The target is a ketosteroid isomerase from Hyphomicrobiales, with the sequence: MDLRRRLRDLCDAFNAHDIDLIMTYFAEDCILEMPRGQHPWGSRFEGKTKVREALASRFQGLPDVAYNNAEHFVDEASGTGISRWFLMGTSVNGTKTEVQGCDLYTFRNGKVIRKDSYWKIVE

The starting design is an 84-residue minibinder: SKLVERLERLAEEASQDPQVSSKEVVQIIIGINRALVKEGLGPDANSPAGKARKARLEKAAAKAKKTLRKAFVREAKEEERRNQ

A model of the two together, with the target as the first chain:
């Protein structure tokens, strides 16, 4: 199994905003941790249904969000990986977001069981 | 409207190219999403013409997403052959 290829394809699916395709990469018991929230871990969403809803909300809030210049690093033996990218997006009210960030991935049987997102802080 | 026509053409041409790369299709989709945000922020977003342009862009996006899935399948098969 080529986890680096999966991360490239998953990043492309995110950039296409194709939520149905994105969710085919996720396990039923997956966890998503967003970079912002009320807890030290941000906002945590458990299970494919809640993860789908959270990702759809991101696309609604930033309808043109794109993850540019993505680089992917994997350890096939442990089933872990990192995608690093430069996020650009414009909210529906015209506010622009530009931030470097990354995702930590854990895989099980070729499916994502955890996607843990981090953003640089822009002040 | 020249931008909408160009994006429609790019999506159509990609759908007809059996060798189109997933990276190229993704760039077309990113362009369409940017155009959709621009239309929504524009002065005539709620006019019949603005709504029509939005509908055209949404249709082009759907076509490009279908093309992307085909490119994923083709590229995955090509990569499997190289790794045998």
């Amino acid at each position: 199994m080529d986890l680096r290829r999966r991360l490239r394809d998953l990043c492309d699916a995110f950039n296409a905003h194709d939520i149905d395709l994105i969710m085919t990469y996720f396990a039923e018991d997956c966890i998503l941790e967003m970079p912002r929230g009320q807890h030290p871990w941000g906002s945590r969403f458990e299970g494919k249904t809640k993860v789908r809803e959270a990702l759809a909300s991101r696309f609604q809030g930033l309808p043109d969000v794109a993850y540019n210049n993505a680089e992917h690093f994997v350890d096939e033996a442990s089933g872990t990986g990192i995608s690093r990218w430069f996020l650009m997006g414009t909210s529906v009210n015209g506010t622009k977001t530009e931030v470097q960030g990354c995702d930590l991935y854990t895989f099980r049987n070729g499916k994502v069981i955890r996607k843990d997102s981090y953003w640089k802080i822009v002040e | 409207s020249k931008l909408v026509e160009r994006l429609e053409r790019l999506a159509e041409e990609a759908s007809q190219d059996p060798q189109v790369s997933s990276k190229e299709v993704v760039q077309i989709i990113i362009g369409i999403n940017r155009a959709l945000v621009k239309e929504g922020l524009g002065p005539d977003a709620n006019s019949p013409a603005g709504k029509a342009r939005k509908a055209r862009l949404e249709k082009a996006a759907a076509k490009a997403k279908k093309t992307l899935r085909k490119a994923f399948v083709r590229e995955a098969k090509e990569e499997e052959r190289r790794n045998q």

The site on the target combines a largely acidic stretch from Asp2 to Leu21, mostly helical, with the loops and strands around Asp64 and Asn93. Binder helix 2 runs from target Asp12, past Ala16 and Asp64, to Gly94, while helix 3 faces target Arg5, Asp9, Asp18 and Leu21. All structures and outcomes here come from computational prediction, and none from an assay. Each design makes one substitution in the incumbent, the best binder so far.

With Asn33His, the predicted hold of the binder on the target tightens. On helix 2, Asn33 touches only target Asp64, whereas histidine also reaches target Ala16 and His17, so the ring probably helps by bridging two parts of the site. Binder Lys65 also gains a hydrogen bond to the backbone of target Ala16. This design becomes the incumbent.

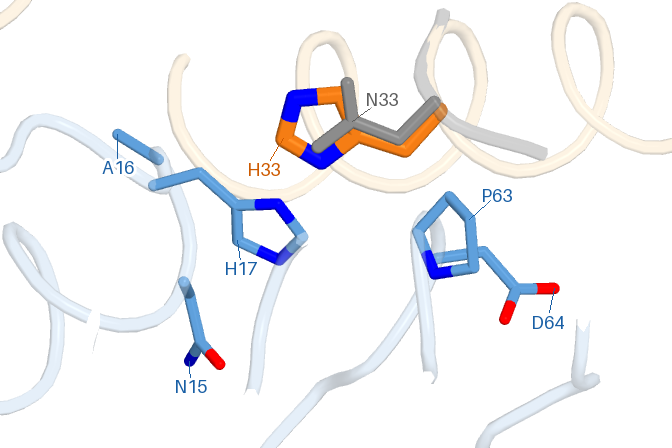
Asn33His, with the old side chain in gray, the new one in orange, and target residues including Ala16, His17 and Asp64 in blue. Throughout, dashed lines are the polar contacts of just the one model drawn; the text goes by what most predictions agree on, which may be fewer bonds.

Val26Asn greatly weakens predicted binding. Val26, on helix 2, rests against target Asp12 and Asn15. Asparagine stays against target Asp12 and hydrogen-bonds to its backbone, but loses Asn15. The new bond apparently does not repay the lost packing and the cost of stripping water from an amide.

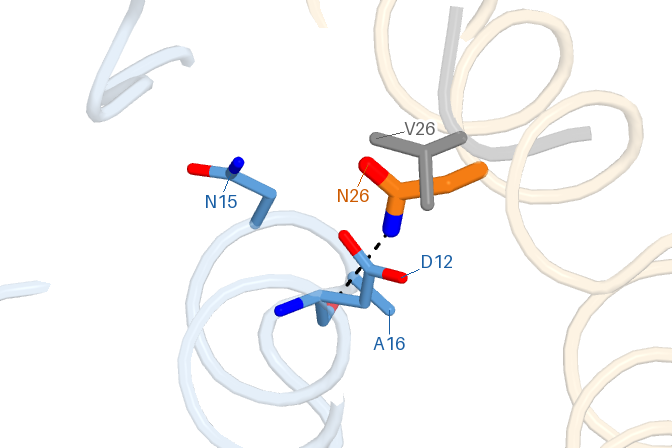
Val26Asn beside target Asp12, Asn15 and Ala16.

With Arg34Thr, the modeled binder appears to bind less tightly. Arg34, on helix 2, only grazes target Asp64, Asn68 and Met88, and threonine grazes Asp64 alone. Such faint contacts explain little, although a positive charge may be useful near this acidic surface.

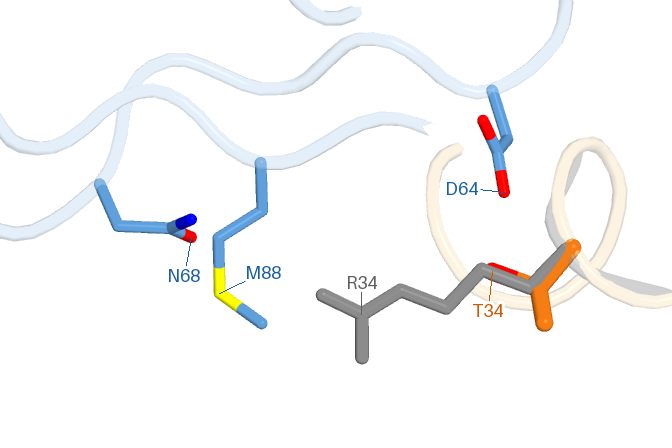
Arg34Thr with target Asp64, Asn68 and Met88.

Modeling suggests that, upon Lys65Glu, the binder loses much of its affinity. Lys65, on helix 3, lies against target Ala16 and donates a hydrogen bond to its backbone. Glutamate does neither and brings a negative charge close to target Asp18, where it is likely to be repelled.

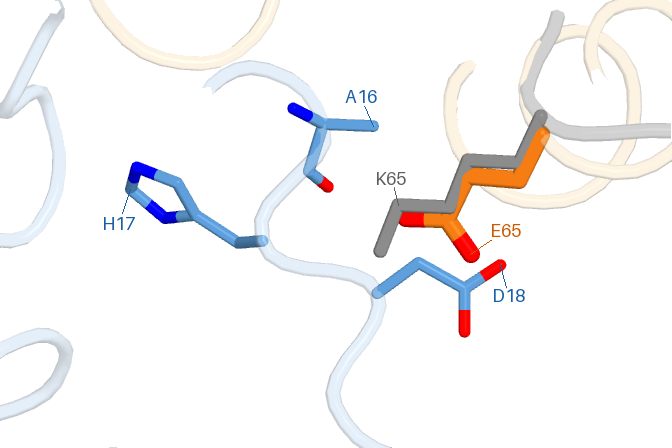
Lys65Glu near target Ala16, His17 and Asp18.

With Ala52Glu, the computed hold on the target is essentially unchanged. Neither side chain makes a lasting contact with the target from this part of helix 3, which presumably explains why the added charge is harmless. The incumbent keeps Ala52.

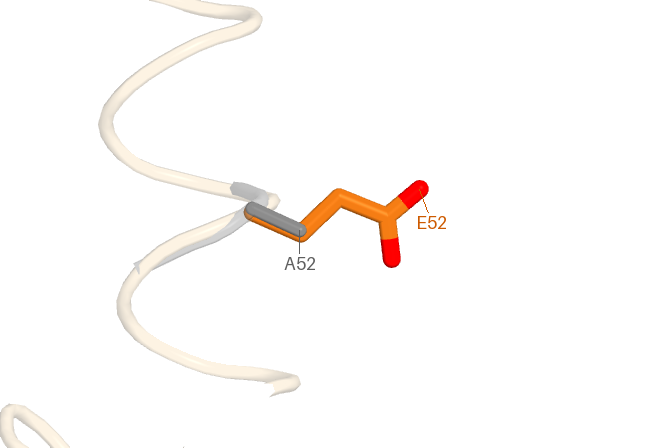
Ala52Glu, with no target residue close enough to be drawn.

Leu41Phe has no clear effect on predicted binding. Leu41, on helix 2, meets the target loop at Asn93 and Gly94, and phenylalanine extends that contact to Val92. Covering more of this loop seems to bring little, and leucine stays.

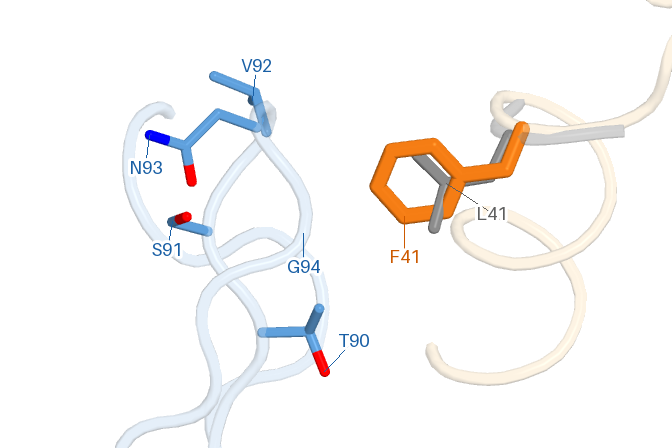
Leu41Phe alongside target residues Thr90 to Gly94.

With Ile30Arg, the binder appears in the model to bind about as tightly. Ile30, on helix 2, sits against target Asn15 and Ala66. Arginine keeps Ala66 and trades Asn15 for a hydrogen bond to target Asn68, while binder Lys65 loses its bond to the target backbone. The gain and losses may cancel, and the substitution is not carried forward.

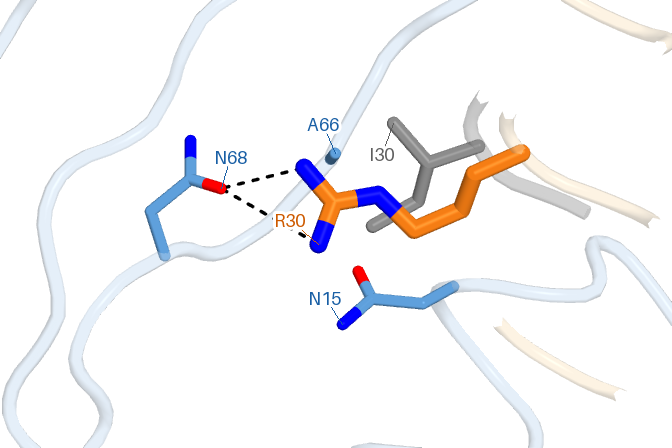
Ile30Arg with target Asn15, Ala66 and Asn68.

Modeling suggests that Ile29Gln costs the binder a great deal of affinity. Both side chains contact target Ala16 from helix 2, but a polar amide is probably a poorer partner for its methyl group than a branched hydrocarbon. The hydrogen bond from binder Lys65 also disappears, though Ile30Arg tolerates the same loss.

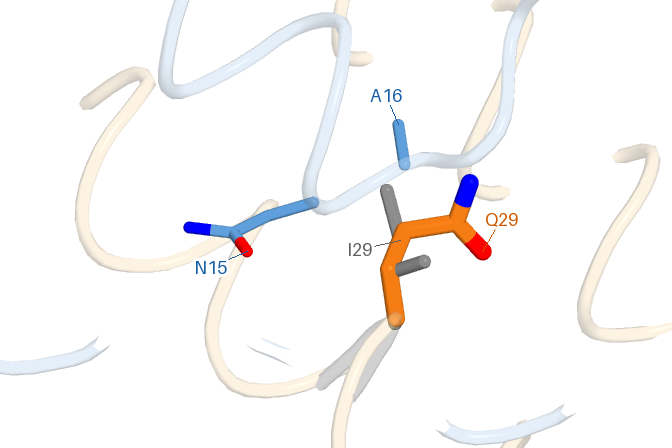
Ile29Gln beside target Asn15 and Ala16.

With Ile29Tyr, the predicted hold loosens sharply. The variant cannot be placed reliably on the target, so its contacts are unknown. The space that isoleucine fills against target Ala16 may be too small for an aromatic ring, and together with Ile29Gln this suggests that both size and nonpolar character matter.

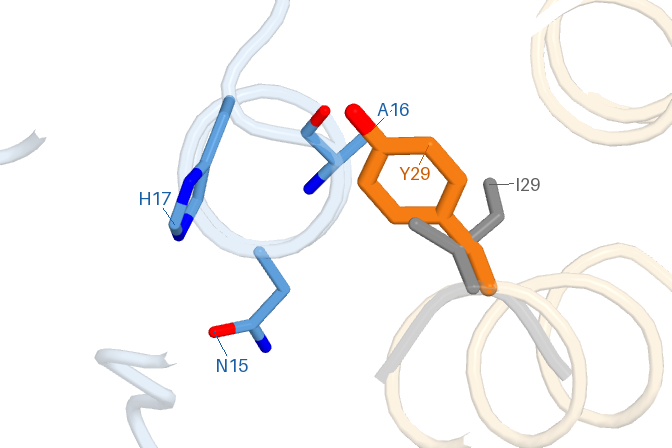
Ile29Tyr laid onto the incumbent's pose, with target Asn15, Ala16 and His17.

Arg69Asn severely weakens computed binding. Arg69, on helix 3, forms a salt bridge with target Asp18 and lies along target Leu21. No dependable binding mode emerges for the variant, but a short, neutral asparagine cannot supply the charge and probably lacks the reach for the packing.

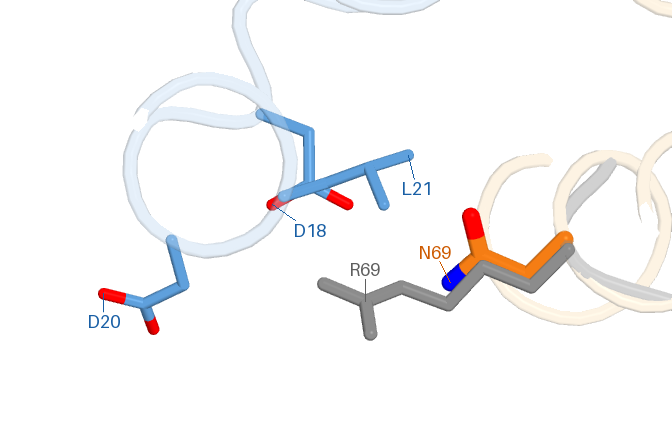
Arg69Asn superimposed on the incumbent's pose, with target Asp18, Asp20 and Leu21.

With Phe72Gln, the binder is predicted to bind far less tightly. Phe72, on helix 3, sits among target Asp9, Asp12 and Leu21, and with glutamine the arrangement of the complex becomes uncertain. Despite the neighboring acids, the ring probably covers nonpolar parts of the target helix, a role that suits an amide poorly.

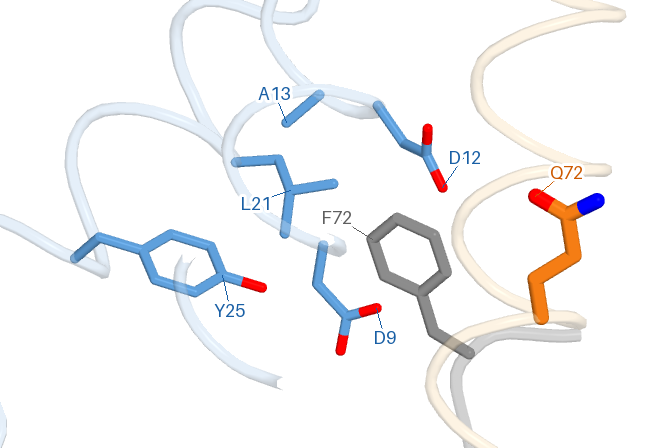
Phe72Gln laid onto the incumbent's pose, with target residues including Asp9, Asp12 and Leu21.

Modeling suggests that, upon Arg34Met, the binder loses affinity. Like threonine, methionine brushes target Asp64 and gives up the light contacts with target Asn68 and Met88. Since a long neutral side chain and a short one both fall behind, arginine's charge may be what counts.

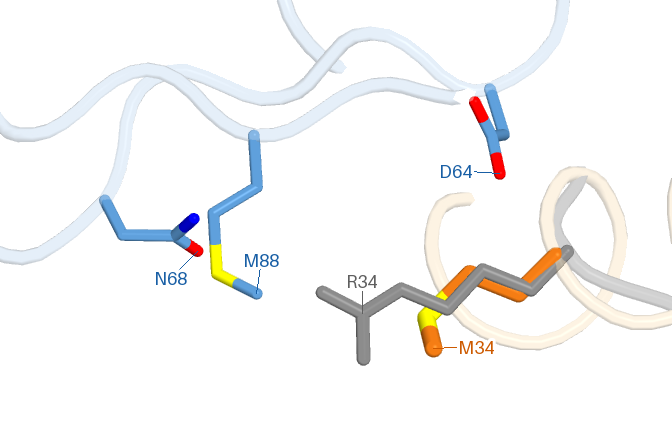
Arg34Met near target Asp64, Asn68 and Met88.

With Phe72Arg, the modeled hold on the target loosens greatly. Arginine could in principle pair with target Asp9 or Asp12, both touched by the phenyl ring, yet the variant has no well-defined placement. Opposite charge appears to be no replacement for nonpolar packing here.

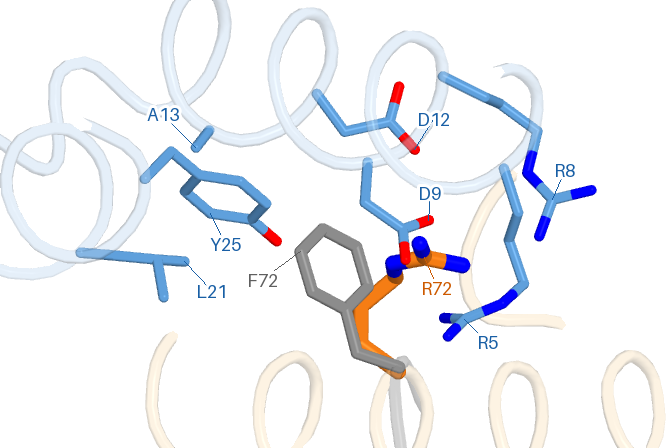
Phe72Arg superimposed on the incumbent's pose, with target residues including Arg5, Asp9, Asp12 and Leu21.

Ile30Gln improves predicted binding. Glutamine keeps the contact with target Asn15 and leaves target Ala66, while binder Lys65 exchanges its hydrogen bond to target Ala16 for contact with target Asp18. An amide may suit the polar Asn15 better than isoleucine does, although the contacts alone do not account for the gain. This design becomes the incumbent, carrying His33 and Gln30.

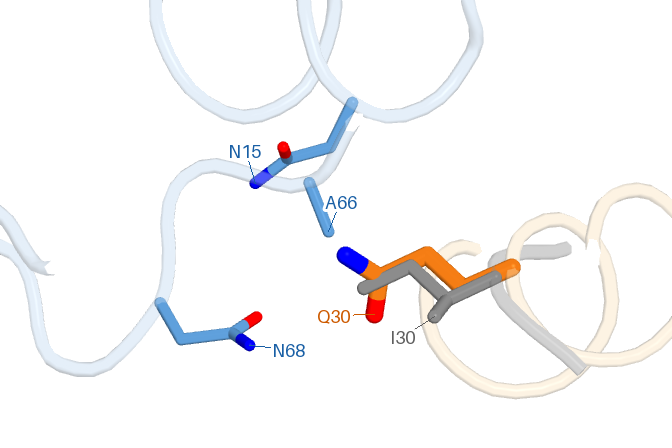
Ile30Gln beside target Asn15, Ala66 and Asn68.

With Phe72Leu, the modeled binder appears to bind more tightly. Leucine remains against target Asp9 and Asp12 but no longer reaches Leu21. On helix 2, binder Ser22 gains a hydrogen bond to target Asp12, binder Gln30 gains one to target Asn15, and binder Val26 settles against that same asparagine. A smaller side chain that is still nonpolar may let the helices seat better. The substitution joins the incumbent.

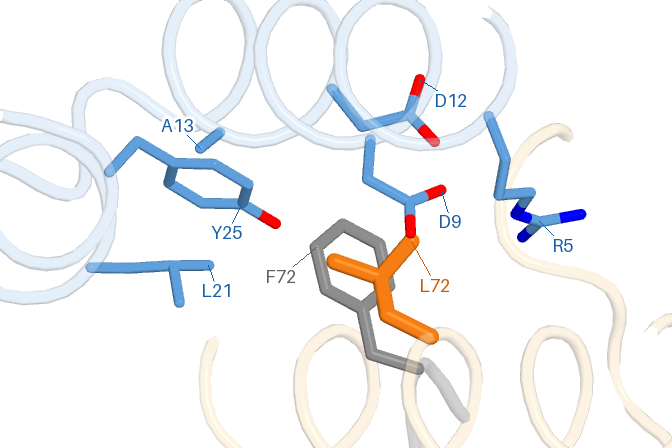
Phe72Leu among target residues including Asp9, Asp12 and Leu21.

Modeling suggests that, upon Leu41Asn, the binder roughly retains its affinity. Asparagine gives up leucine's contacts with target Asn93 and Gly94 and only skims target Val92. As with Leu41Phe, the extent of contact with this loop seems to matter little, and the incumbent stands.

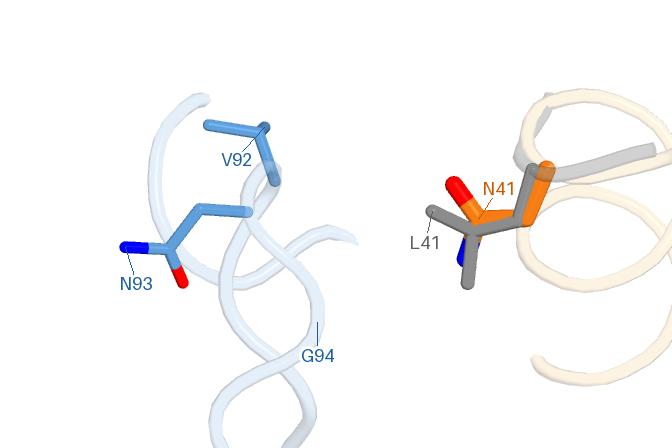
Leu41Asn near target Val92, Asn93 and Gly94.

With Leu72Lys, the predicted hold becomes much looser. Leucine packs against target Asp9 and Asp12, whereas the lysine variant yields no trustworthy complex. The result agrees with those for glutamine and arginine and points to a need for a hydrophobic side chain.

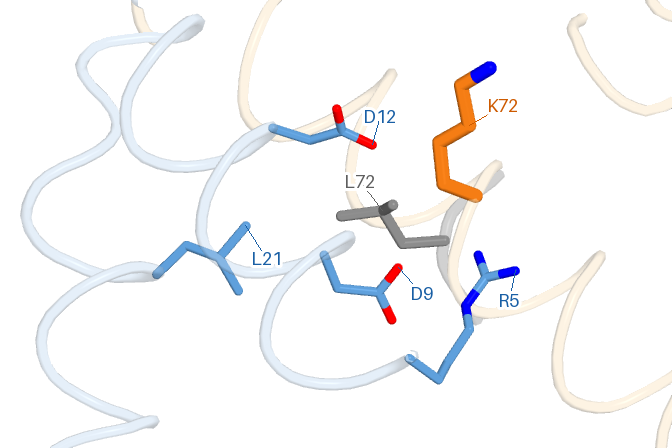
Leu72Lys laid onto the incumbent's pose, with target Arg5, Asp9, Asp12 and Leu21.

The best design overall combines Asn33His, Ile30Gln and Phe72Leu. Its interface is modeled with confidence, and it is predicted to bind far better than the starting design.

Its sequence is: SKLVERLERLAEEASQDPQVSSKEVVQIIQGIHRALVKEGLGPDANSPAGKARKARLEKAAAKAKKTLRKALVREAKEEERRNQ

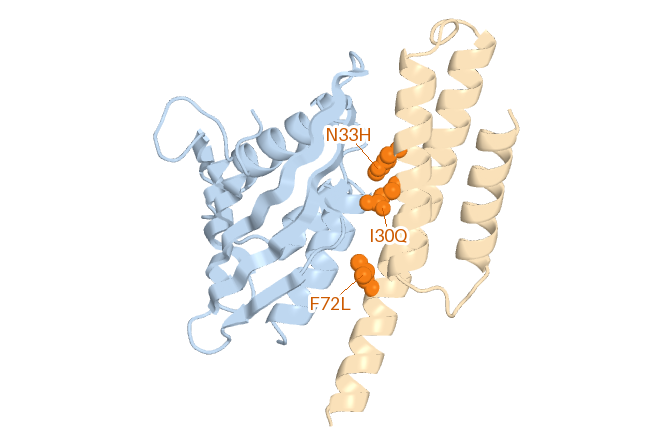
The whole final complex, with the target in pale blue, the binder in pale orange, and the side chains that differ from the start as orange spheres.

Against this target, the predictions favor a binder that lays compact nonpolar side chains along the target helix from Asp9 to Ala16. Binder Val26, Ile29 and Leu72 fill this role, with leucine preferred to phenylalanine at position 72. Beside them, the favored residues are polar: binder Gln30 hydrogen-bonds to target Asn15, and binder His33 spans target Ala16, His17 and Asp64. Positive charge is favored at binder Lys65 and Arg69, next to target Asp18, and less strongly at binder Arg34.

The final model also places binder Val37 against target Pro63, Asp64 and Thr90, binder Ser22 and Leu68 against target Asp12, and binder Glu75 and Glu79 in salt bridges with target Arg5, with Glu79 also reaching target Arg8. None of these positions is varied, so their importance is untested. Binder positions 41 and 52 tolerate the substitutions tried.

The predictions disfavor an amide at binder position 26 or 29, a bulky ring at 29, a polar or charged side chain at 72, an acid at 65, and the loss of arginine at 34 or 69. Although the site is acidic, basic residues appear to serve best around the nonpolar contacts, leaving that packing intact.